Side-chain substitutions in a nanobody against 5-formyltetrahydrofolate cyclo-ligase

The target is 5-formyltetrahydrofolate cyclo-ligase, an enzyme of folate metabolism, from Lentilactobacillus. The site spans loops and parts of helices and strands, mixing acidic, polar and aliphatic side chains.

Target sequence: MSEQNLSKPQLRKIQAKKINEFFQREDAAEFITNLESRLYTDPDYLNSQIIGITLSMPGELDTSPIIKHSLQNDKQVVVPRTLPHRQMEFVLLEEDTHLSQTPFGTREPEGGEIIDKTDIDALIVPGLAFSKNHYRVGFGGGFYDRYLADFVGKSISLALPPQLYERPKWPVEPHDILVDKIIY

Starting nanobody: EVQLVESGGGVVQPGGSLRLSCAASGFTFPIDNMYWYRQAAGIERELIARINYSDTTAYVDSVKGRFTISRDNSENTMYLQMNSLRAEDTGLYYCAARSRDPVTRRRVKYWGQGTLVTVSS

This is the structural model for those sequences.
Amino acid sequence: MSEQNLSKPQLRKIQAKKINEFFQREDAAEFITNLESRLYTDPDYLNSQIIGITLSMPGELDTSPIIKHSLQNDKQVVVPRTLPHRQMEFVLLEEDTHLSQTPFGTREPEGGEIIDKTDIDALIVPGLAFSKNHYRVGFGGGFYDRYLADFVGKSISLALPPQLYERPKWPVEPHDILVDKIIY
Amino acid sequence: EVQLVESGGGVVQPGGSLRLSCAASGFTFPIDNMYWYRQAAGIERELIARINYSDTTAYVDSVKGRFTISRDNSENTMYLQMNSLRAEDTGLYYCAARSRDPVTRRRVKYWGQGTLVTVSS
């Protein structure tokens, strides 16, 4: 019970701490750079023209290098904006995009062009834990599980060492959506 | 003038096959994504398949394994091979393409006029 099946809220607390401790390691920057390099050479990323990705918060893998790399390589980047009822829409990130801070501390675009889910080639999906059989534990809102249910593109997650598990150590539920690829 | 012209529609029996083509012309910039949409009577137009410039494909579940999208970038032509056709595949099939607008330089989606596919015994 103690190590086999933590509740998702318990796991989220443990994972947040482990991830923050990882960022304090001297080798963290090298591991992150290598992880990003594996993303940049992955065919699902390479061949994508429209990429969805979050504007990361402190305590998460920094997404700004990936955004910059994508824009420099003639890709369009779309970023999420939350809507009522745990829904999301993705907005084209442009040089003049105005970002505002939400009550949760995330940054979201104001206005801008909404890009239809069917136009997004790949989605970089955040999480606190990933399993090698493609399960994911998010931040508790269910936003990505809802969004991914009918997503026709490729969902990709990047896993830092503390985020990666051989199998889920948490309860899996019927509405949980697997990610297509985990890069580690 | 930008044009997308679909062809290959027709009447076919259930279990049969059709191959649709979409010829694109008049584009100033390269075509990014190309799409097949379908519209059945009384239903919203829905995406069924998408292919990007690098031949990465995506399909909705209802056509996966039965339909194959492809493109020839040198001819600016896209194809949809439809196998194992069913009555519910009946509808108007639209080609769409995403490219930059010559004036604004923003990417926009252009649409064809559609080709009718009827699956009936």

All structures and outcomes here are computed predictions, not measurements. Residues are numbered sequentially along each chain, without an antibody numbering scheme. Each variant is made from, and compared with, the parent sequence, meaning the best nanobody so far.

1. The binder bearing phenylalanine in place of Arg107, in CDR3, is predicted to stick about as well as the parent sequence. An aromatic ring replaces a positive charge, but neither molecule is placed reliably on the target, so contacts cannot be compared.

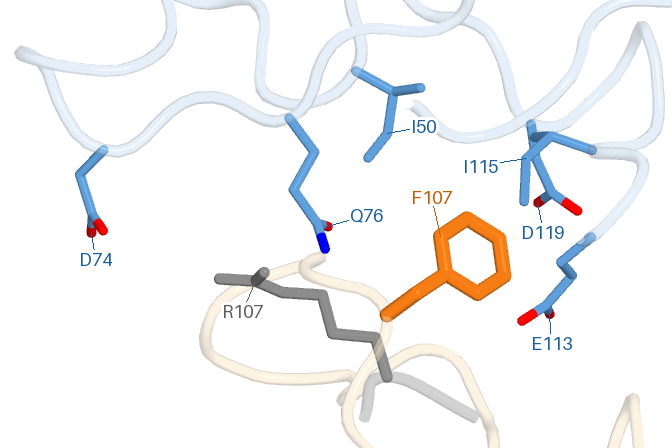
Phenylalanine (orange) in place of Arg107 (gray), with target residues including Ile50, Asp74 and Gln76 in blue. These views use one predicted model apiece and draw its polar contacts as dashes; the description keeps to bonds found in a majority of the models.

2. Should tyrosines be adopted in place of Asn52 and Ser54, in CDR2, the target is expected to be held about equally tightly. The added aromatic surface leaves the binding geometry unresolved.

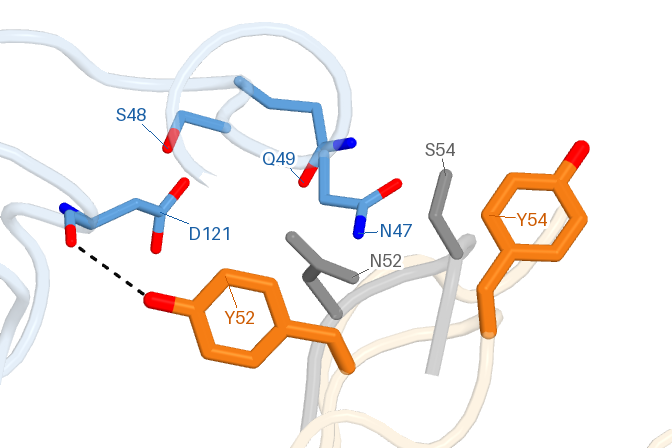
Tyrosines in place of Asn52 and Ser54, with target Asn47, Ser48, Gln49 and Asp121.

3. Against the parent sequence, the variant with glycine in place of Asp32, in CDR1, loses on predicted affinity. Glycine may loosen the loop, but there are no dependable contacts to explain the loss.

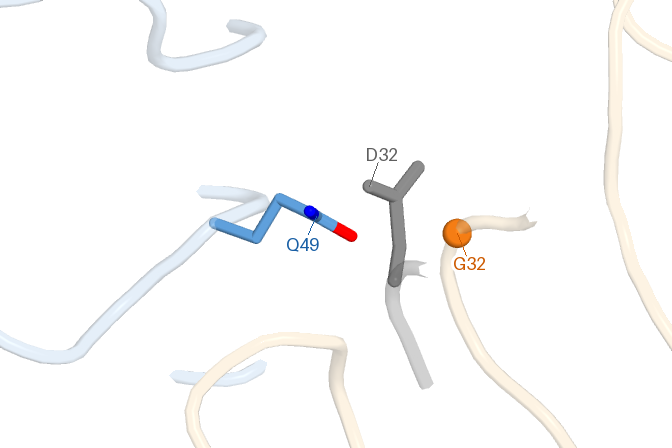
Glycine in place of Asp32, with target Gln49.

4. Asparagine goes in place of Tyr35, in CDR1, and computed affinity is roughly maintained. The smaller polar side chain brings no clearer placement on the target.

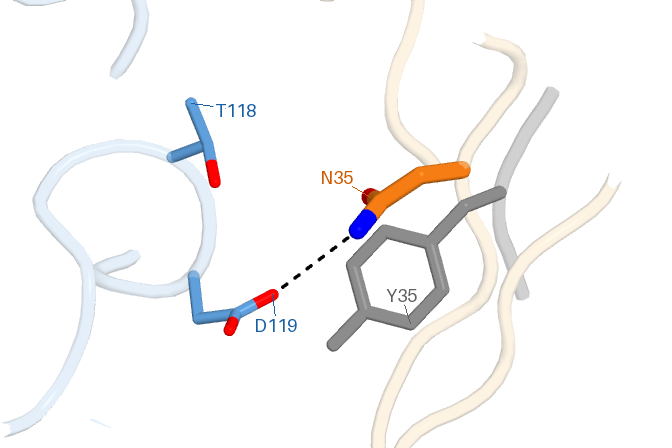
Asparagine in place of Tyr35, with target Thr118 and Asp119.

5. With arginine in place of Tyr35, modelled affinity moves downward. A positive charge might seem suited to an acidic site, but the complex is too uncertain to show why it fares poorly here.

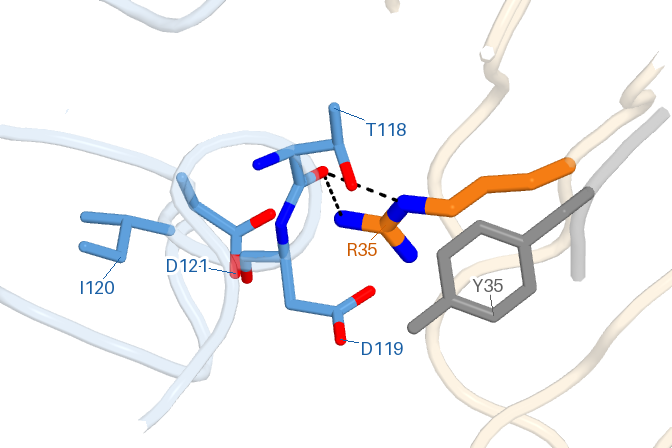
Arginine in place of Tyr35, with target residues Thr118 to Asp121.

6. The binder bearing lysine in place of Arg107 is predicted to stick far better than the parent sequence. A well-defined complex now appears: Lys107 lies against target Gln49, Ile50 and Gln76, hydrogen-bonds to that Gln49, and makes a backbone hydrogen bond with that Gln76. Since the charge is unchanged, the slimmer lysine probably fits where a broad guanidinium group or phenyl ring does not. This variant becomes the parent sequence.

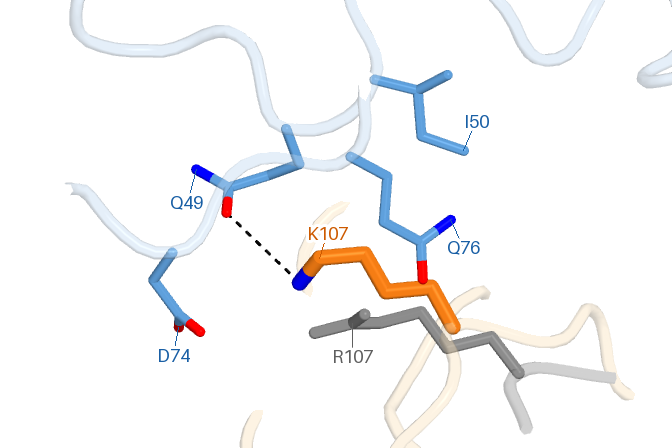
Lysine in place of Arg107, with target Gln49, Ile50, Asp74 and Gln76.

7. Should tryptophan be adopted in place of Tyr35, the target is expected to be held far more weakly. The tyrosine hydrogen-bonds to target Asp119, whereas the variant has no reliable placement. The larger indole, lacking a hydroxyl, presumably cannot reproduce that bond.

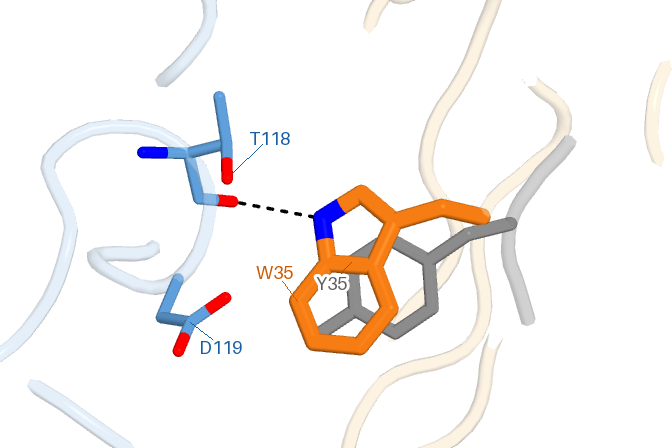
Tryptophan in place of Tyr35, with target Thr118 and Asp119.

8. The variant with asparagine in place of Asp32 loses heavily to the parent sequence on predicted affinity. Asp32 rests against target Gln49, and with the amide the complex becomes uncertain. The similar shapes suggest that charge matters, although this contact does not explain why.

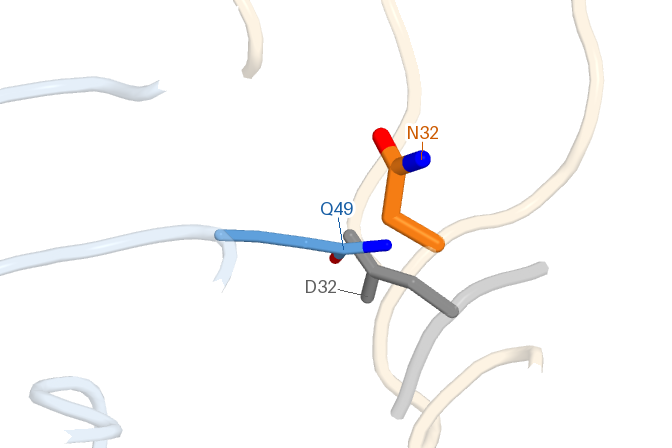
Asparagine in place of Asp32, with target Gln49.

9. Serine goes in place of Asn52 and lysine in place of Arg100, in CDR3, and computed affinity worsens. Lys100 keeps the salt bridge to target Asp74 but loses arginine's hydrogen bond to that residue's backbone. Ser52 gives up a marginal contact with target Asn47. Either substitution could be responsible.

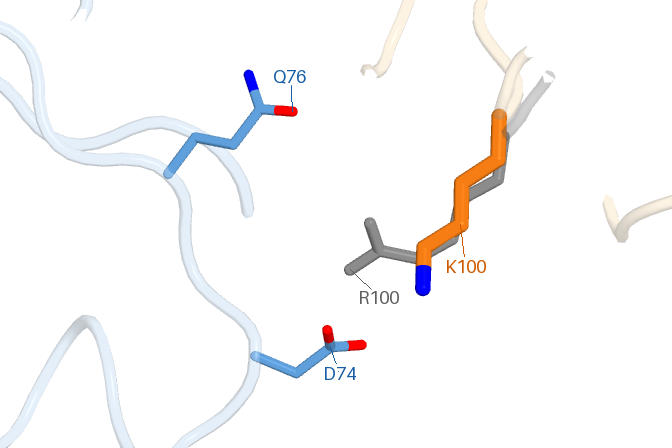
Lysine in place of Arg100, with target Asp74 and Gln76.

10. With alanine in place of Ser54, modelled affinity moves upward. Both residues only graze target Asn47, so the contacts do not explain the benefit of removing the hydroxyl. Ala54 joins Lys107 in the parent sequence.

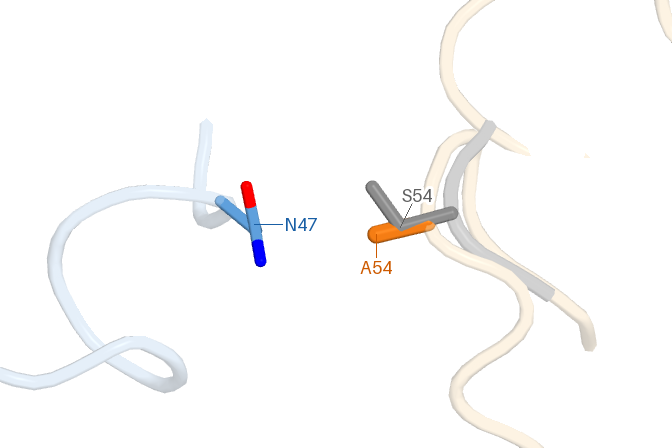
Alanine in place of Ser54, with target Asn47.

11. The binder bearing aspartate in place of Arg50, in CDR2, is predicted to stick far worse than the parent sequence. Arginine donates hydrogen bonds to the backbone of target Thr118 and Ile120. Aspartate cannot do so and may be repelled by nearby acidic residues, which could explain why no definite complex emerges.

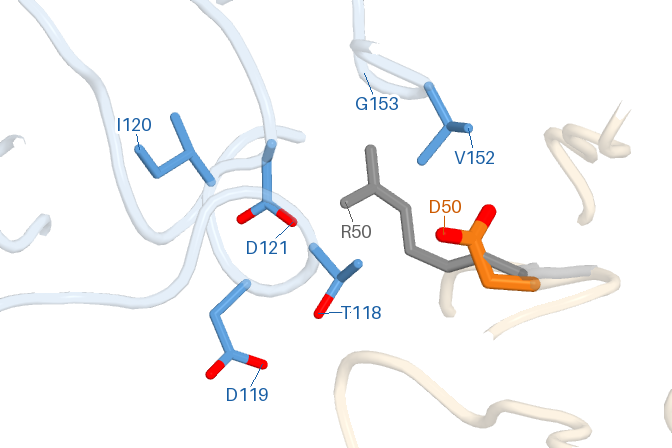
Aspartate in place of Arg50, with target Thr118 to Asp121, Val152 and Gly153.

12. Should threonine be adopted in place of Arg50 and leucine in place of Ala54, the target is expected to be held far more weakly. The binder's placement is again unresolved. Threonine is probably too short to reach the target backbone as arginine does, though leucine's bulk near target Asn47 may also contribute.

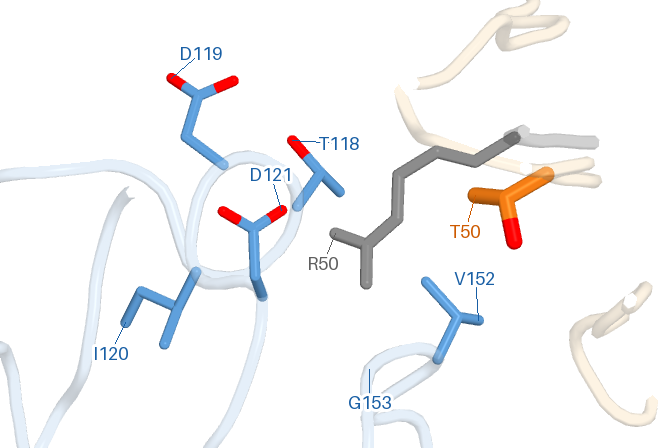
Threonine in place of Arg50, with target Thr118 to Asp121, Val152 and Gly153.

13. The variant with glycine in place of Lys109, in CDR3, loses to the parent sequence on predicted affinity by a wide margin. Lys109 forms a salt bridge with target Asp119, and without it the binder has no dependable orientation. The missing charge is a likely cause, perhaps along with added flexibility.

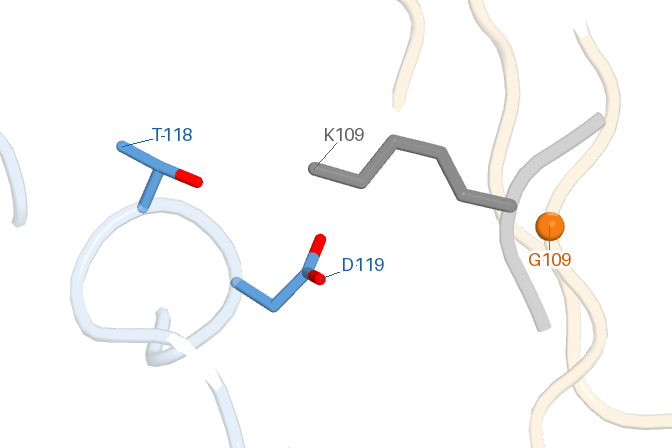
Glycine in place of Lys109, the variant overlaid on the earlier design's pose, with target Thr118 and Asp119.

14. Proline goes in place of Thr57, in CDR2, and leucine in place of Lys107, and computed affinity improves. Leucine preserves the packing against target Gln49, Ile50 and Gln76 and the backbone hydrogen bond, suggesting that this position needs aliphatic surface more than charge. Neither residue at position 57 touches the target consistently, while binder Arg50 gains contact with target Val152. The credit cannot be divided, and both substitutions enter the parent sequence.

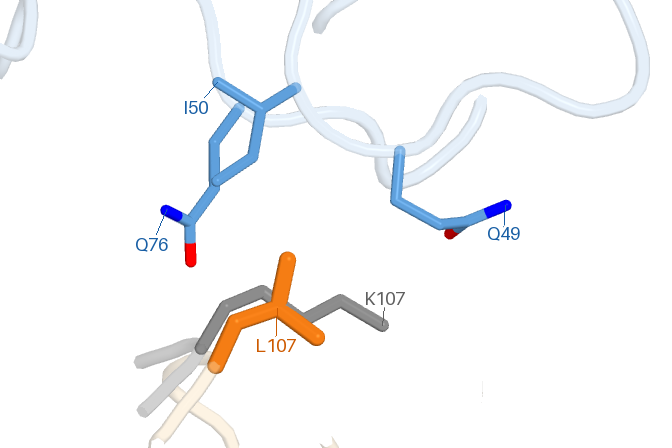
Leucine in place of Lys107, with target Gln49, Ile50 and Gln76.

15. With threonine in place of Asp32 and glutamine in place of Leu107, modelled affinity moves sharply downward. Both positions keep their contacts. Elsewhere, binder Lys109 stops packing against target Asp119, while binder Leu47 and Tyr53 meet target Val152 and Asn47, respectively. The cost may come from the lost charge at position 32 or from a polar amide beside target Ile50.

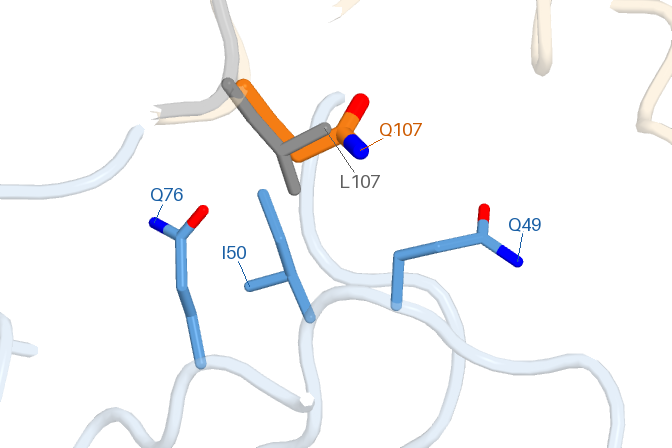
Glutamine in place of Leu107, with target Gln49, Ile50 and Gln76.

16. The binder bearing asparagine in place of Arg50 is predicted to stick far worse than the parent sequence. It sits differently on the target, and Asn50 makes no lasting contact. An amide can donate hydrogen bonds, but apparently lacks the reach or charge with which arginine engages target Thr118, Ile120 and Val152.

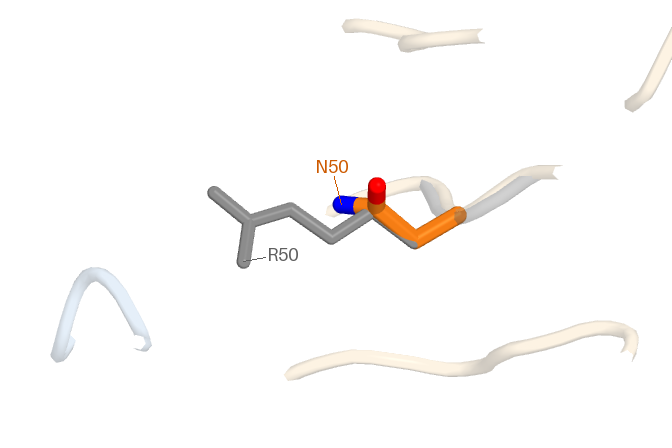
Asparagine in place of Arg50, the old binder overlaid on the new pose, with no target residue near enough to draw.

17. Should glutamine be adopted in place of Asn52, the target is expected to be held far more weakly. Asn52 only brushes target Asn47, whereas Gln52 brushes target Ile114 in a different binding arrangement. Such faint contacts do not explain why one extra methylene costs so much.

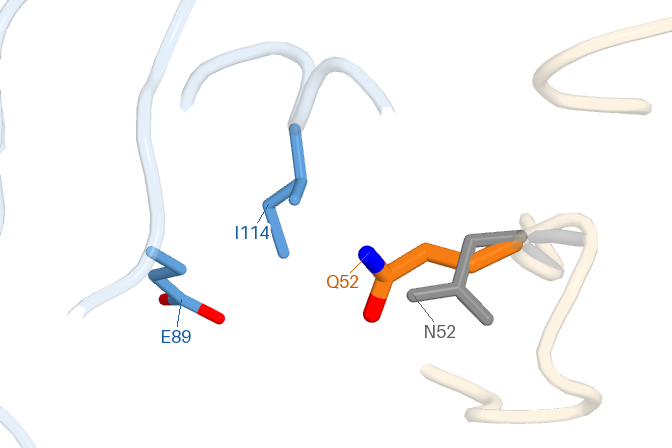
Glutamine in place of Asn52, the old binder overlaid on the new pose, with target Glu89 and Ile114.

18. The variant with phenylalanine in place of Arg50 and tyrosine in place of Arg98, in CDR3, loses heavily on predicted affinity. In the parent sequence, Arg98 lies against target Ile50, hydrogen-bonds to the backbone of target Asp119 and forms a salt bridge with target Asp121. The variant cannot be placed reliably. Aromatic rings probably cannot replace either arginine's polar bonds, although the two effects are not separated.

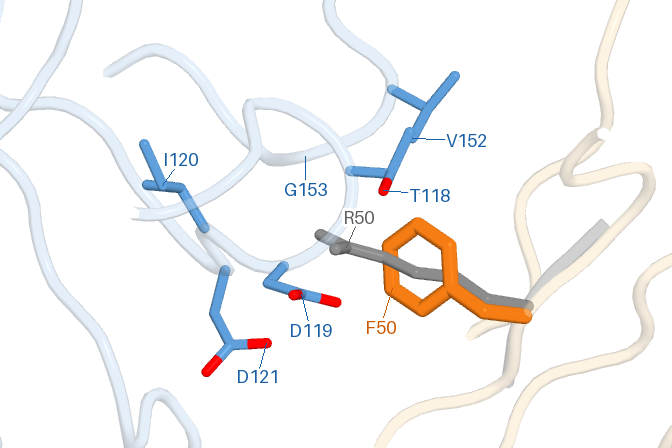
Phenylalanine in place of Arg50, with target Thr118 to Asp121, Val152 and Gly153.

The best of the series is variant 14, with alanine in place of Ser54, proline in place of Thr57 and leucine in place of Arg107. Its modelled interface is well defined, and it is predicted to bind far better than the starting nanobody.

Final sequence: EVQLVESGGGVVQPGGSLRLSCAASGFTFPIDNMYWYRQAAGIERELIARINYADTPAYVDSVKGRFTISRDNSENTMYLQMNSLRAEDTGLYYCAARSRDPVTRRLVKYWGQGTLVTVSS

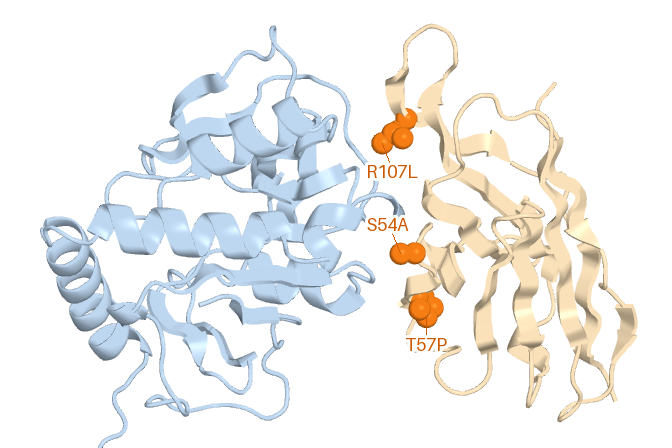
The final complex, with the target pale blue, the binder pale orange and side chains that differ from the start as orange spheres.

The predictions favor long, positively charged side chains facing the target's Thr118 to Asp121 segment: Arg50 for its backbone, and Arg98 and Lys109 for its carboxylates. Binder Asn33, Tyr35 and Tyr37 add hydrogen bonds to the same segment. Binder Arg100 pairs with target Asp74, and binder Arg106 with target Glu94 and Glu113. Of these binder positions, only 35, 50 and 109 are tested singly.

At binder position 107, facing target Gln49, Ile50 and Gln76, the predictions favor the aliphatic chain of leucine or lysine over arginine or phenylalanine. They also favor aspartate at 32, asparagine at 52 and a small alanine at 54. The substitutions to avoid are those that shorten or neutralize Arg50, strip the side chain from Lys109, enlarge Tyr35, lengthen Asn52 or remove the charge of Asp32.